# Fitting a minibinder to a Chloroflexota dUTPase

This site poses a problem of mixed chemistry: a binder must cover aliphatic side chains and prolines while also satisfying nearby charges and the exposed backbone of loops. The target was deoxyuridine 5'-triphosphate nucleotidohydrolase from an unclassified Chloroflexota organism, possibly a single domain of it, and the binder was a 64-residue helical miniprotein. Nothing was tested at the bench; all structures and binding effects are model predictions.

Target sequence: MPLTKNELIKYLNPLEGQPLVENMVDPAVQVQPAGIDLSLQKIFRFVSSATVAFTQAETHLPEYEEVPFDEKGLALLVPGPYKLVVNEIVHLPPNLMGIAQPRSTMLRCGATVNTALWDPGYNGRSELLLVVHNPQGLQLAYQARVAQLCFYELSSSLGEGETYQGRYQGENVRAG

Starting binder: QPLSEEEFLLALLYYRTQIKKAKTPEERRAVKRAYRAFLEAYKESNGDPDDYVEEAIAYYLKNV

Predicted structure:
Amino acid sequence: MPLTKNELIKYLNPLEGQPLVENMVDPAVQVQPAGIDLSLQKIFRFVSSATVAFTQAETHLPEYEEVPFDEKGLALLVPGPYKLVVNEIVHLPPNLMGIAQPRSTMLRCGATVNTALWDPGYNGRSELLLVVHNPQGLQLAYQARVAQLCFYELSSSLGEGETYQGRYQGENVRAG
Amino acid sequence: QPLSEEEFLLALLYYRTQIKKAKTPEERRAVKRAYRAFLEAYKESNGDPDDYVEEAIAYYLKNV
Repeated sequence: MPLTKNELIKYLNPLEGQPLVENMVDPAVQVQPAGIDLSLQKIFRFVSSATVAFTQAETHLPEYEEVPFDEKGLALLVPGPYKLVVNEIVHLPPNLMGIAQPRSTMLRCGATVNTALWDPGYNGRSELLLVVHNPQGLQLAYQARVAQLCFYELSSSLGEGETYQGRYQGENVRAG
Repeated sequence: QPLSEEEFLLALLYYRTQIKKAKTPEERRAVKRAYRAFLEAYKESNGDPDDYVEEAIAYYLKNV
């Protein structure tokens, strides 16, 4: 069962270690009854092909080109796929995993947001897939709330060496 | 009436966020003063917090 707001706010005010989520724009808006809203930092389009293979050594990520926000803080997106980077930094302890869904507003505007699972022990500023299906396009504002991340307790905590050790550990943490 | 546990923890998160967002040393000091005052006022007005809230008050007041 997902953590509720009462449990989440304890993880956000830890008595040791790092908060479950940091760098929120406004926690009063983003902390929801059963999850935390993720806000938009950057948008990228895909500008090369990619290879996905069984091994990381044979997997080659594509190249990206940033889509800038205009002077009003808006990005105009034609239909198609985009990579998003969120503002929030997530620090998952060994007893929690994460699953996100798009906010209903994104769906109502004709766009989807897809994510991987957040593995226990993951630390990073996460990336999401946005697909604009609306043939009329979509405008996204800087810091728009695009998805809600829910947190789930594992049936038992993972031990040392069992937590996330993947390619994307520590991703996007530095500003810039 | 003292804040509920949820209200307290949300306010705590608010102050911690404002400290990180402060743009100048003067702003940061002003937010820290308000933060300490909040923690002290809540400690005095709430005579029977649960164990987590009691620990949080002690921890964050020490680390202001």

At the start, binder helix 1 ran across the target's K5, I9, L12, N13 and P27, while helix 3 met its K10 and the loop from N13 to L15. Each trial made swaps in the incumbent, the best design so far, and was compared with it. Swaps always refer to binder residues.

## Trial 1

L9D/T17V/Y52H was predicted to destabilize the complex greatly. No reliable pose emerged, so the new contacts were unknown. Binder L9 had rested on target I9, T17 on target P27, and Y52 on target K10 and L15. A carboxylate beside isoleucine was a plausible liability, but the three effects could not be separated.

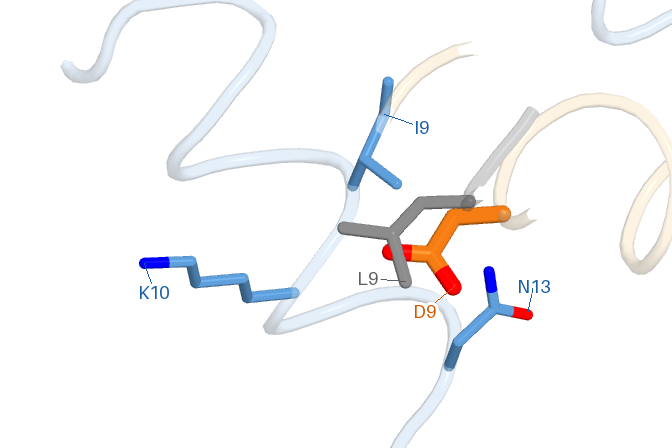
L9D near target I9, K10 and N13, with the old side chain gray, the new one orange and target residues blue. These views use one predicted model apiece and draw its polar contacts as dashes; the text follows the consensus of the predictions, so the two can differ.

## Trial 2

With L13W/Y59H, the design was far less likely to bind, by the model, and could not be placed with confidence. Binder L13 had touched target L12 and P27, where an indole may have been too bulky. At 59, histidine would also offer target L15 a smaller, more polar ring.

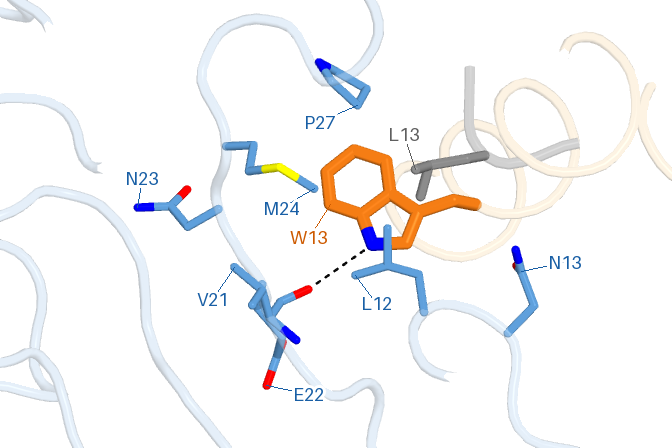
L13W among target L12, N13, E22, M24 and P27.

## Trial 3

R16T alone was predicted to be strongly deleterious, leaving the binding mode uncertain. The arginine had hydrogen-bonded to target N13 and the backbone of target L12. Threonine can donate a hydrogen bond too, but probably lacked the reach.

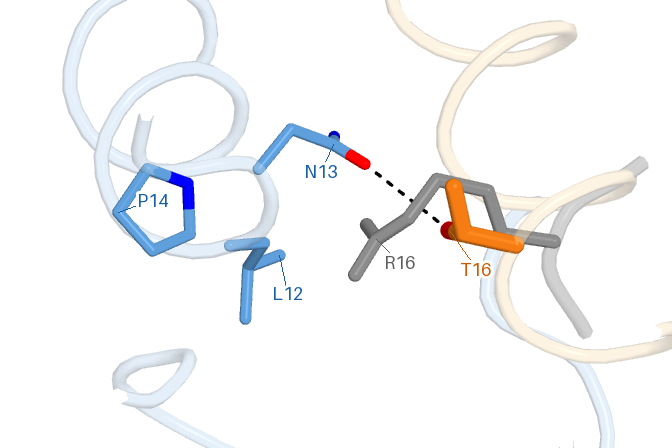
R16T beside target L12, N13 and P14.

## Trial 4

E6A/K21I/Y60L was predicted to destabilize the complex severely, and no convincing arrangement was found. Binder E6 had formed a salt bridge with target K5, while K21 and Y60 had hydrogen-bonded to the target backbone at V25 and P14, respectively. Nonpolar side chains can do neither job, though which loss mattered was unresolved.

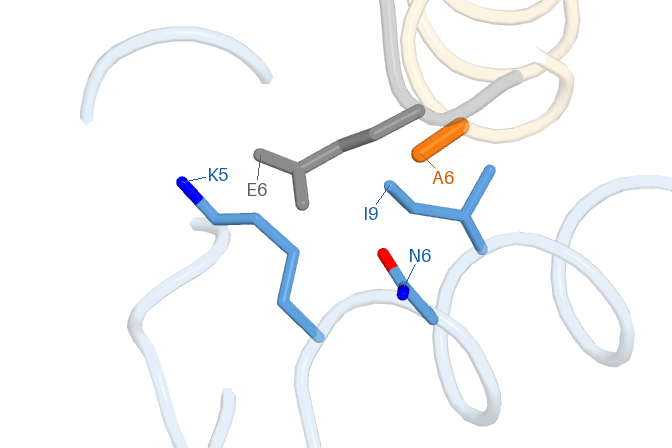
E6A near target K5, N6 and I9.

## Trial 5

L13R/Y52E made the design much less likely to bind, by the model, with no dependable pose. Arginine would bring charge to the nonpolar contact with target L12 and P27. Glutamate would remove a tyrosine that had hydrogen-bonded to the target backbone at K10 and N13. Either could have been responsible.

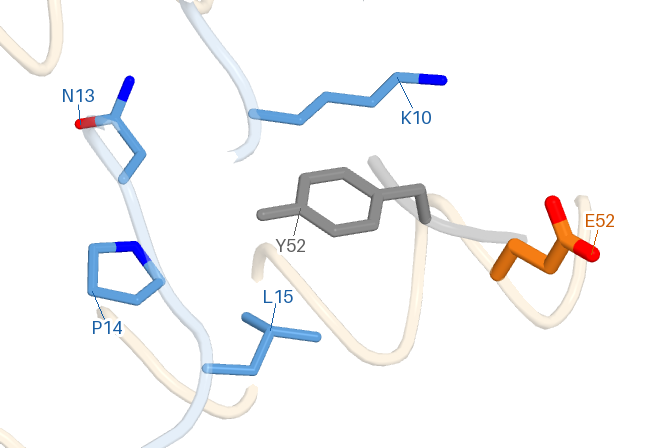
Y52E laid onto the earlier design's pose, with target K10, N13, P14 and L15.

## Trial 6

L10Y/L13V was predicted to stabilize the complex and became the incumbent. Binder L10 had touched target K5 and I9; the tyrosine kept I9 and reached the target's P27, A28 and V31. The shorter V13 still met target L12 and P27. Binder T17 picked up target N23, while E6 stopped packing against target K5 and K21 lost its hydrogen bond. Valine may have let the helix settle differently, but this trial alone could not assign credit.

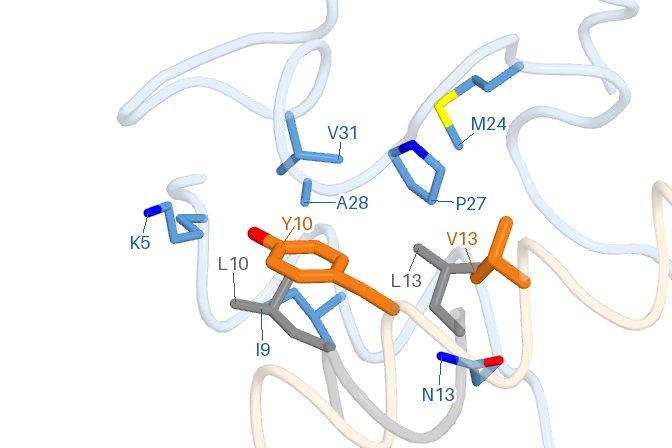
L10Y/L13V with target K5, I9, N13, M24, P27, A28 and V31.

## Trial 7

Y10W/K21Y was predicted to be highly deleterious and gave no trustworthy pose. Binder K21 had only grazed target N23, whereas Y10 had been well surrounded. Crowding by the indole was therefore a reasonable suspicion, although the new tyrosine could also have interfered.

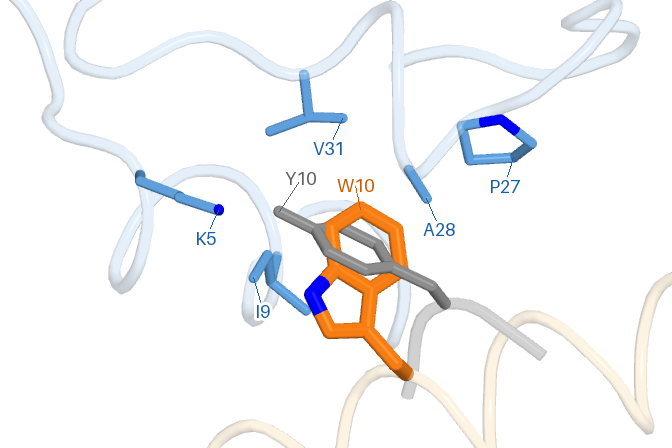
Y10W near target K5, I9, P27, A28 and V31.

## Trial 8

For L9Q/L12V/R16F, the model judged binding far less likely and settled on no clear placement. Binder L9, L12 and R16 had all engaged target N13. Phenylalanine cannot reproduce arginine's hydrogen bonds, and glutamine would make the contact with target I9 more polar; the shares were unknown.

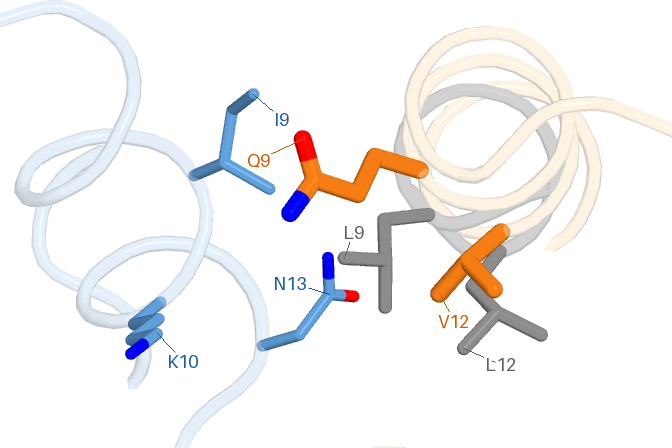
L9Q/L12V laid onto the earlier design's pose, beside target I9, K10 and N13.

## Trial 9

L9W/R16F/Y59L was predicted to destabilize the complex sharply, again without a credible pose. Besides removing the arginine, it enlarged the side chain facing target I9 and took the ring off target L15. Added hydrophobicity apparently did not compensate for the lost polar contacts or altered shapes.

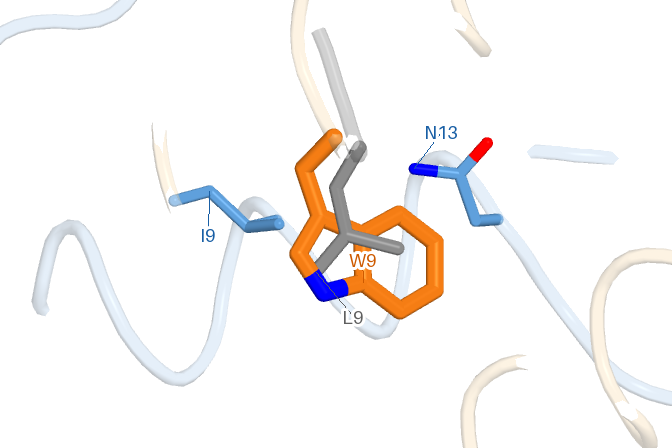
W9, from L9W, laid onto the earlier design's pose beside target I9 and N13.

## Trial 10

Y10W/Y52I was predicted to be strongly deleterious. Binder W10 kept target I9 and V31 and gained K5, but left P27 and A28. Binder I52 made no persistent contact, giving up the tyrosine's packing and backbone hydrogen bonds. Elsewhere, binder E6 came off target I9 and V13 off target L12, suggesting a disturbance along helix 1.

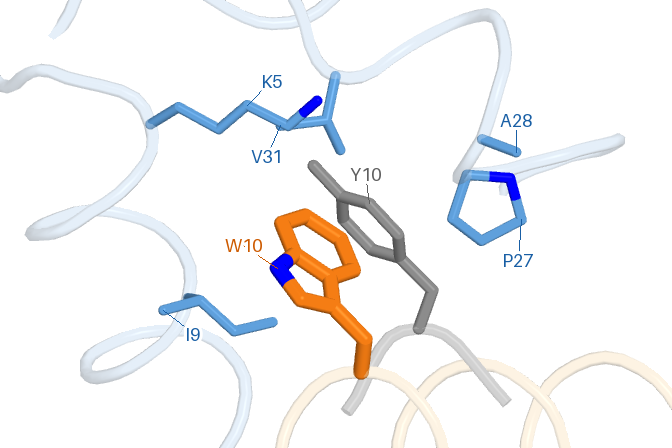
Y10W with target K5, I9, P27, A28 and V31.

## Trial 11

R16I/Y60N left the design far less likely to bind, by the model, and its position uncertain. Isoleucine has no side-chain donor for target L12 or N13. Asparagine has one, but was probably too short to replace binder Y60, which had lain against target N13 and hydrogen-bonded to the backbone of target P14.

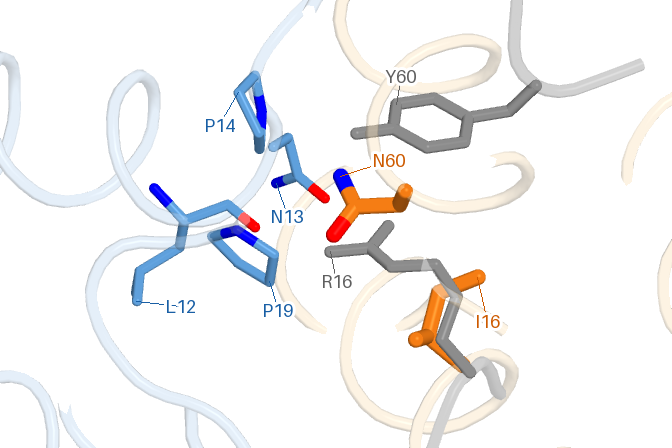
R16I/Y60N laid onto the earlier design's pose, with target L12, N13, P14 and P19.

## Trial 12

Y52E by itself was predicted to destabilize the complex greatly, and the model could not place it reliably. Glutamate might seem a natural partner for target K10, but it lacks the ring that had packed against that lysine and target L15, and it cannot donate to a backbone carbonyl. Shape and hydrogen bonding probably mattered more here than opposite charge.

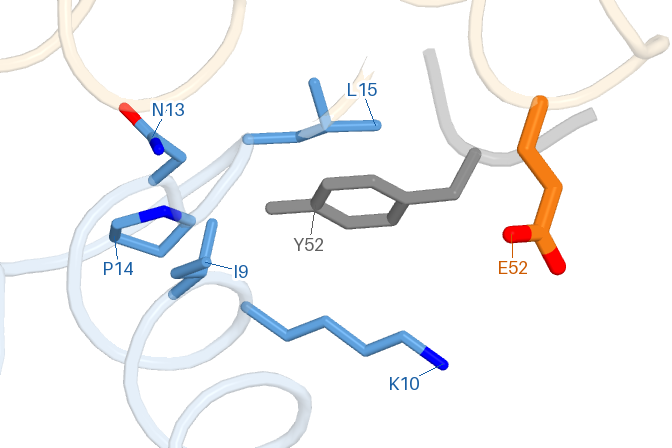
Y52E near target I9, K10, N13, P14 and L15.

## Trial 13

Y10L was predicted to be beneficial and was carried forward. The restored leucine touched target I9, P27 and V31, giving up only A28. Binder E6 regained its packing on target K5, while binder L12 left target N13.

The new incumbent differed from the start only by L13V, so the gain in trial 6 could be credited to valine. Leucine at 10 now reached target residues it had originally missed, suggesting that trimming position 13 had improved its seating.

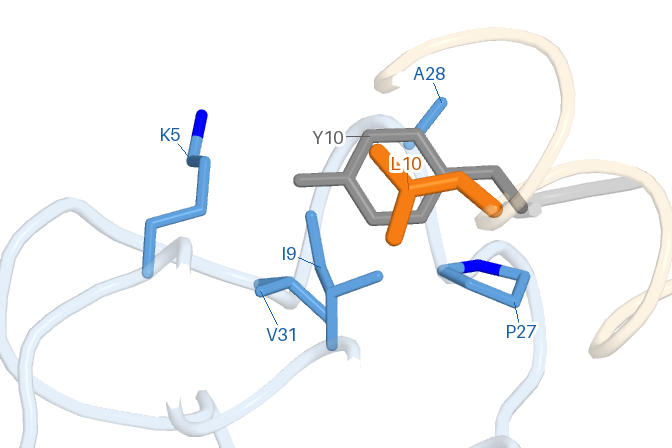
Y10L with target K5, I9, P27, A28 and V31.

## Trial 14

With L10W, binding became much less likely, by the model. The indole kept all the leucine's partners and added target K5, but binder E6 lost its salt bridge to that lysine and its packing on target K5 and I9. New contacts at target N13 and V25 did not make up the difference. The bulky ring may have displaced the start of helix 1.

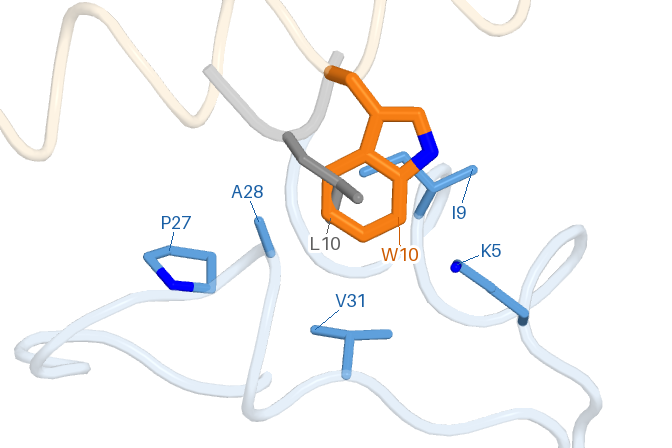
L10W with target K5, I9, P27, A28 and V31.

## Trial 15

R16A was predicted to be severely deleterious. Alanine made no lasting contact, so the arginine's hydrogen bonds to target L12 and N13 vanished. Helix 3 also rearranged its contacts: binder Y59 moved from target L15 to P14, and Y60 switched its backbone partner from target P14 to L12. Together with R16T, this suggested that a long donor held the loop in register.

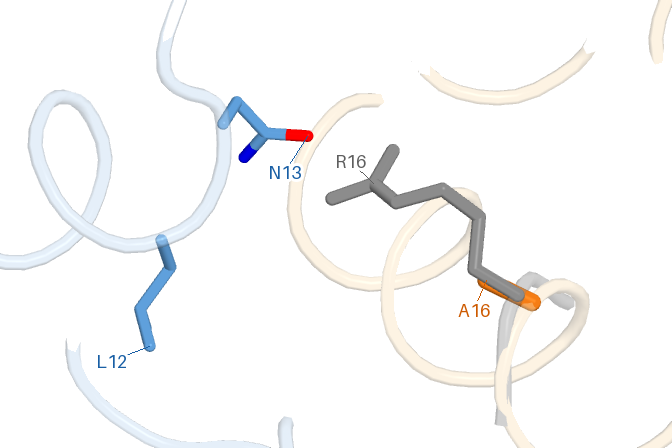
R16A beside target L12 and N13.

## Trial 16

Y14W/D50S/A56V was predicted to stabilize the complex and became the incumbent. Binder W14 lay against target P27, as the tyrosine had. Position 50, in a binder loop, had no regular target contact before or after. Binder V56 brushed target N13 as well as the L15 that alanine had grazed, while Y52 lost its packing on target L15 and its hydrogen bond to the backbone of target K10. A broader ring against proline may have helped, but the contacts did not clearly explain the gain, and no swap was tested alone.

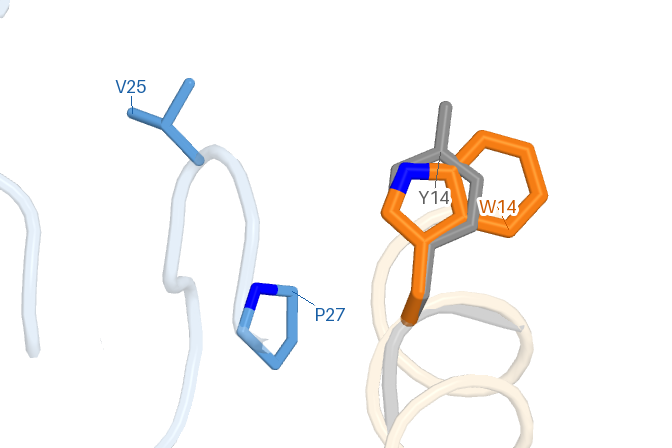
Y14W near target V25 and P27.

## Trial 17

L10Y/E55D was predicted to be deleterious, though less drastically than the other losses. Tyrosine again added target A28, and binder E6 again lost its packing on target K5. Binder D55 still touched target L15. The result agreed with the preference for leucine in trial 13, although the shorter acid may have contributed.

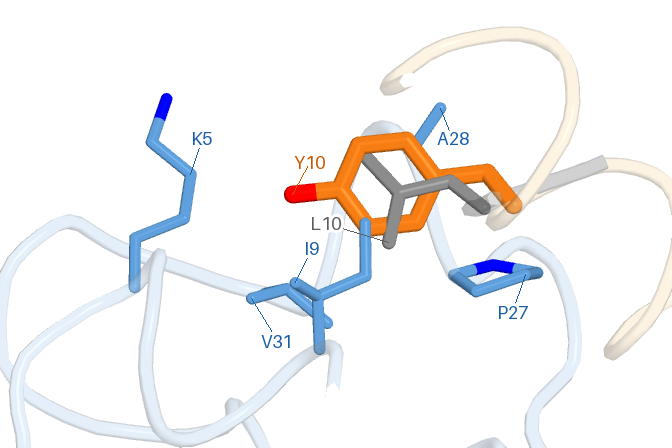
L10Y with target K5, I9, P27, A28 and V31.

## Trial 18

L9Y was predicted to destabilize the complex markedly. The tyrosine kept the contact with target I9 and the backbone hydrogen bond to target N13, and added packing on N13, as did binder L12. However, binder L10 lost target I9. The larger ring may have pushed its neighbour off that hydrophobic surface.

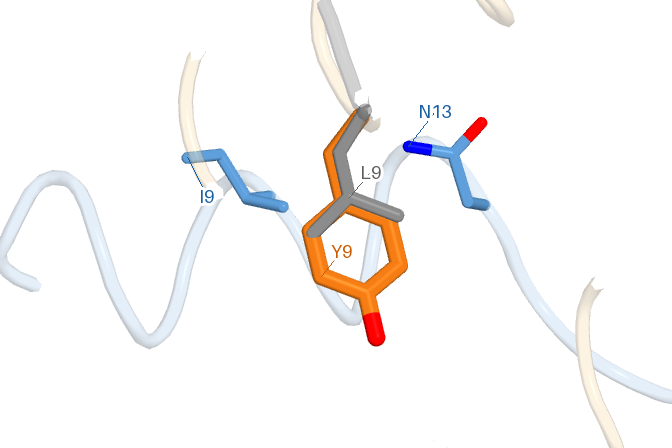
L9Y beside target I9 and N13.

## The final design

The best design came from trial 16 and carried L13V/Y14W/D50S/A56V relative to the start. By the model, it was far more likely to bind than the starting design, and its interface was predicted with confidence.

Final binder: QPLSEEEFLLALVWYRTQIKKAKTPEERRAVKRAYRAFLEAYKESNGDPSDYVEEVIAYYLKNV

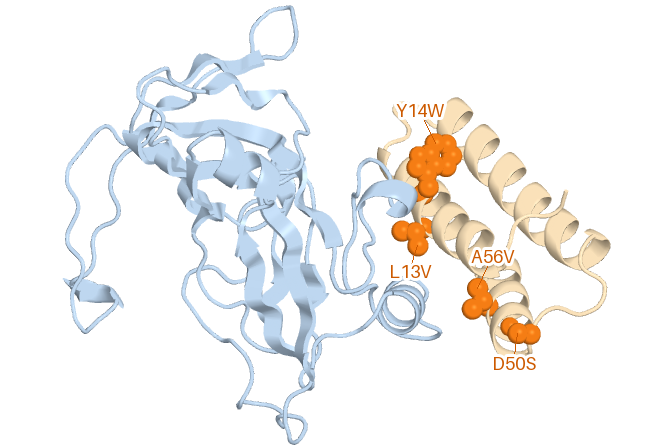
The whole final complex, with the target pale blue, the binder pale orange and side chains that differ from the start as orange spheres.

## What this target wants

The predictions favored compact aliphatic side chains along binder helix 1: leucine at 9 against target I9, leucine at 10 against target I9, P27 and V31, and valine at 13 against target L12 and P27. Aromatic rings at 9 and 10 were disfavored even when they added contacts. A ring was accommodated at 14, against target P27, although tryptophan's advantage there was never isolated.

The model also favored binder R16, a long donor to target L12 and N13, and Y52 against target K10. Avoid shortening the arginine or trading that tyrosine for an acid. The final interface retained salt bridges from binder E6 to target K5 and from K20 to target E22, with T17 on target N23, E55 and Y59 on target L15, and Y60 at target N13 and P14. None of these was changed alone, so keeping them is a cautious choice rather than an established requirement.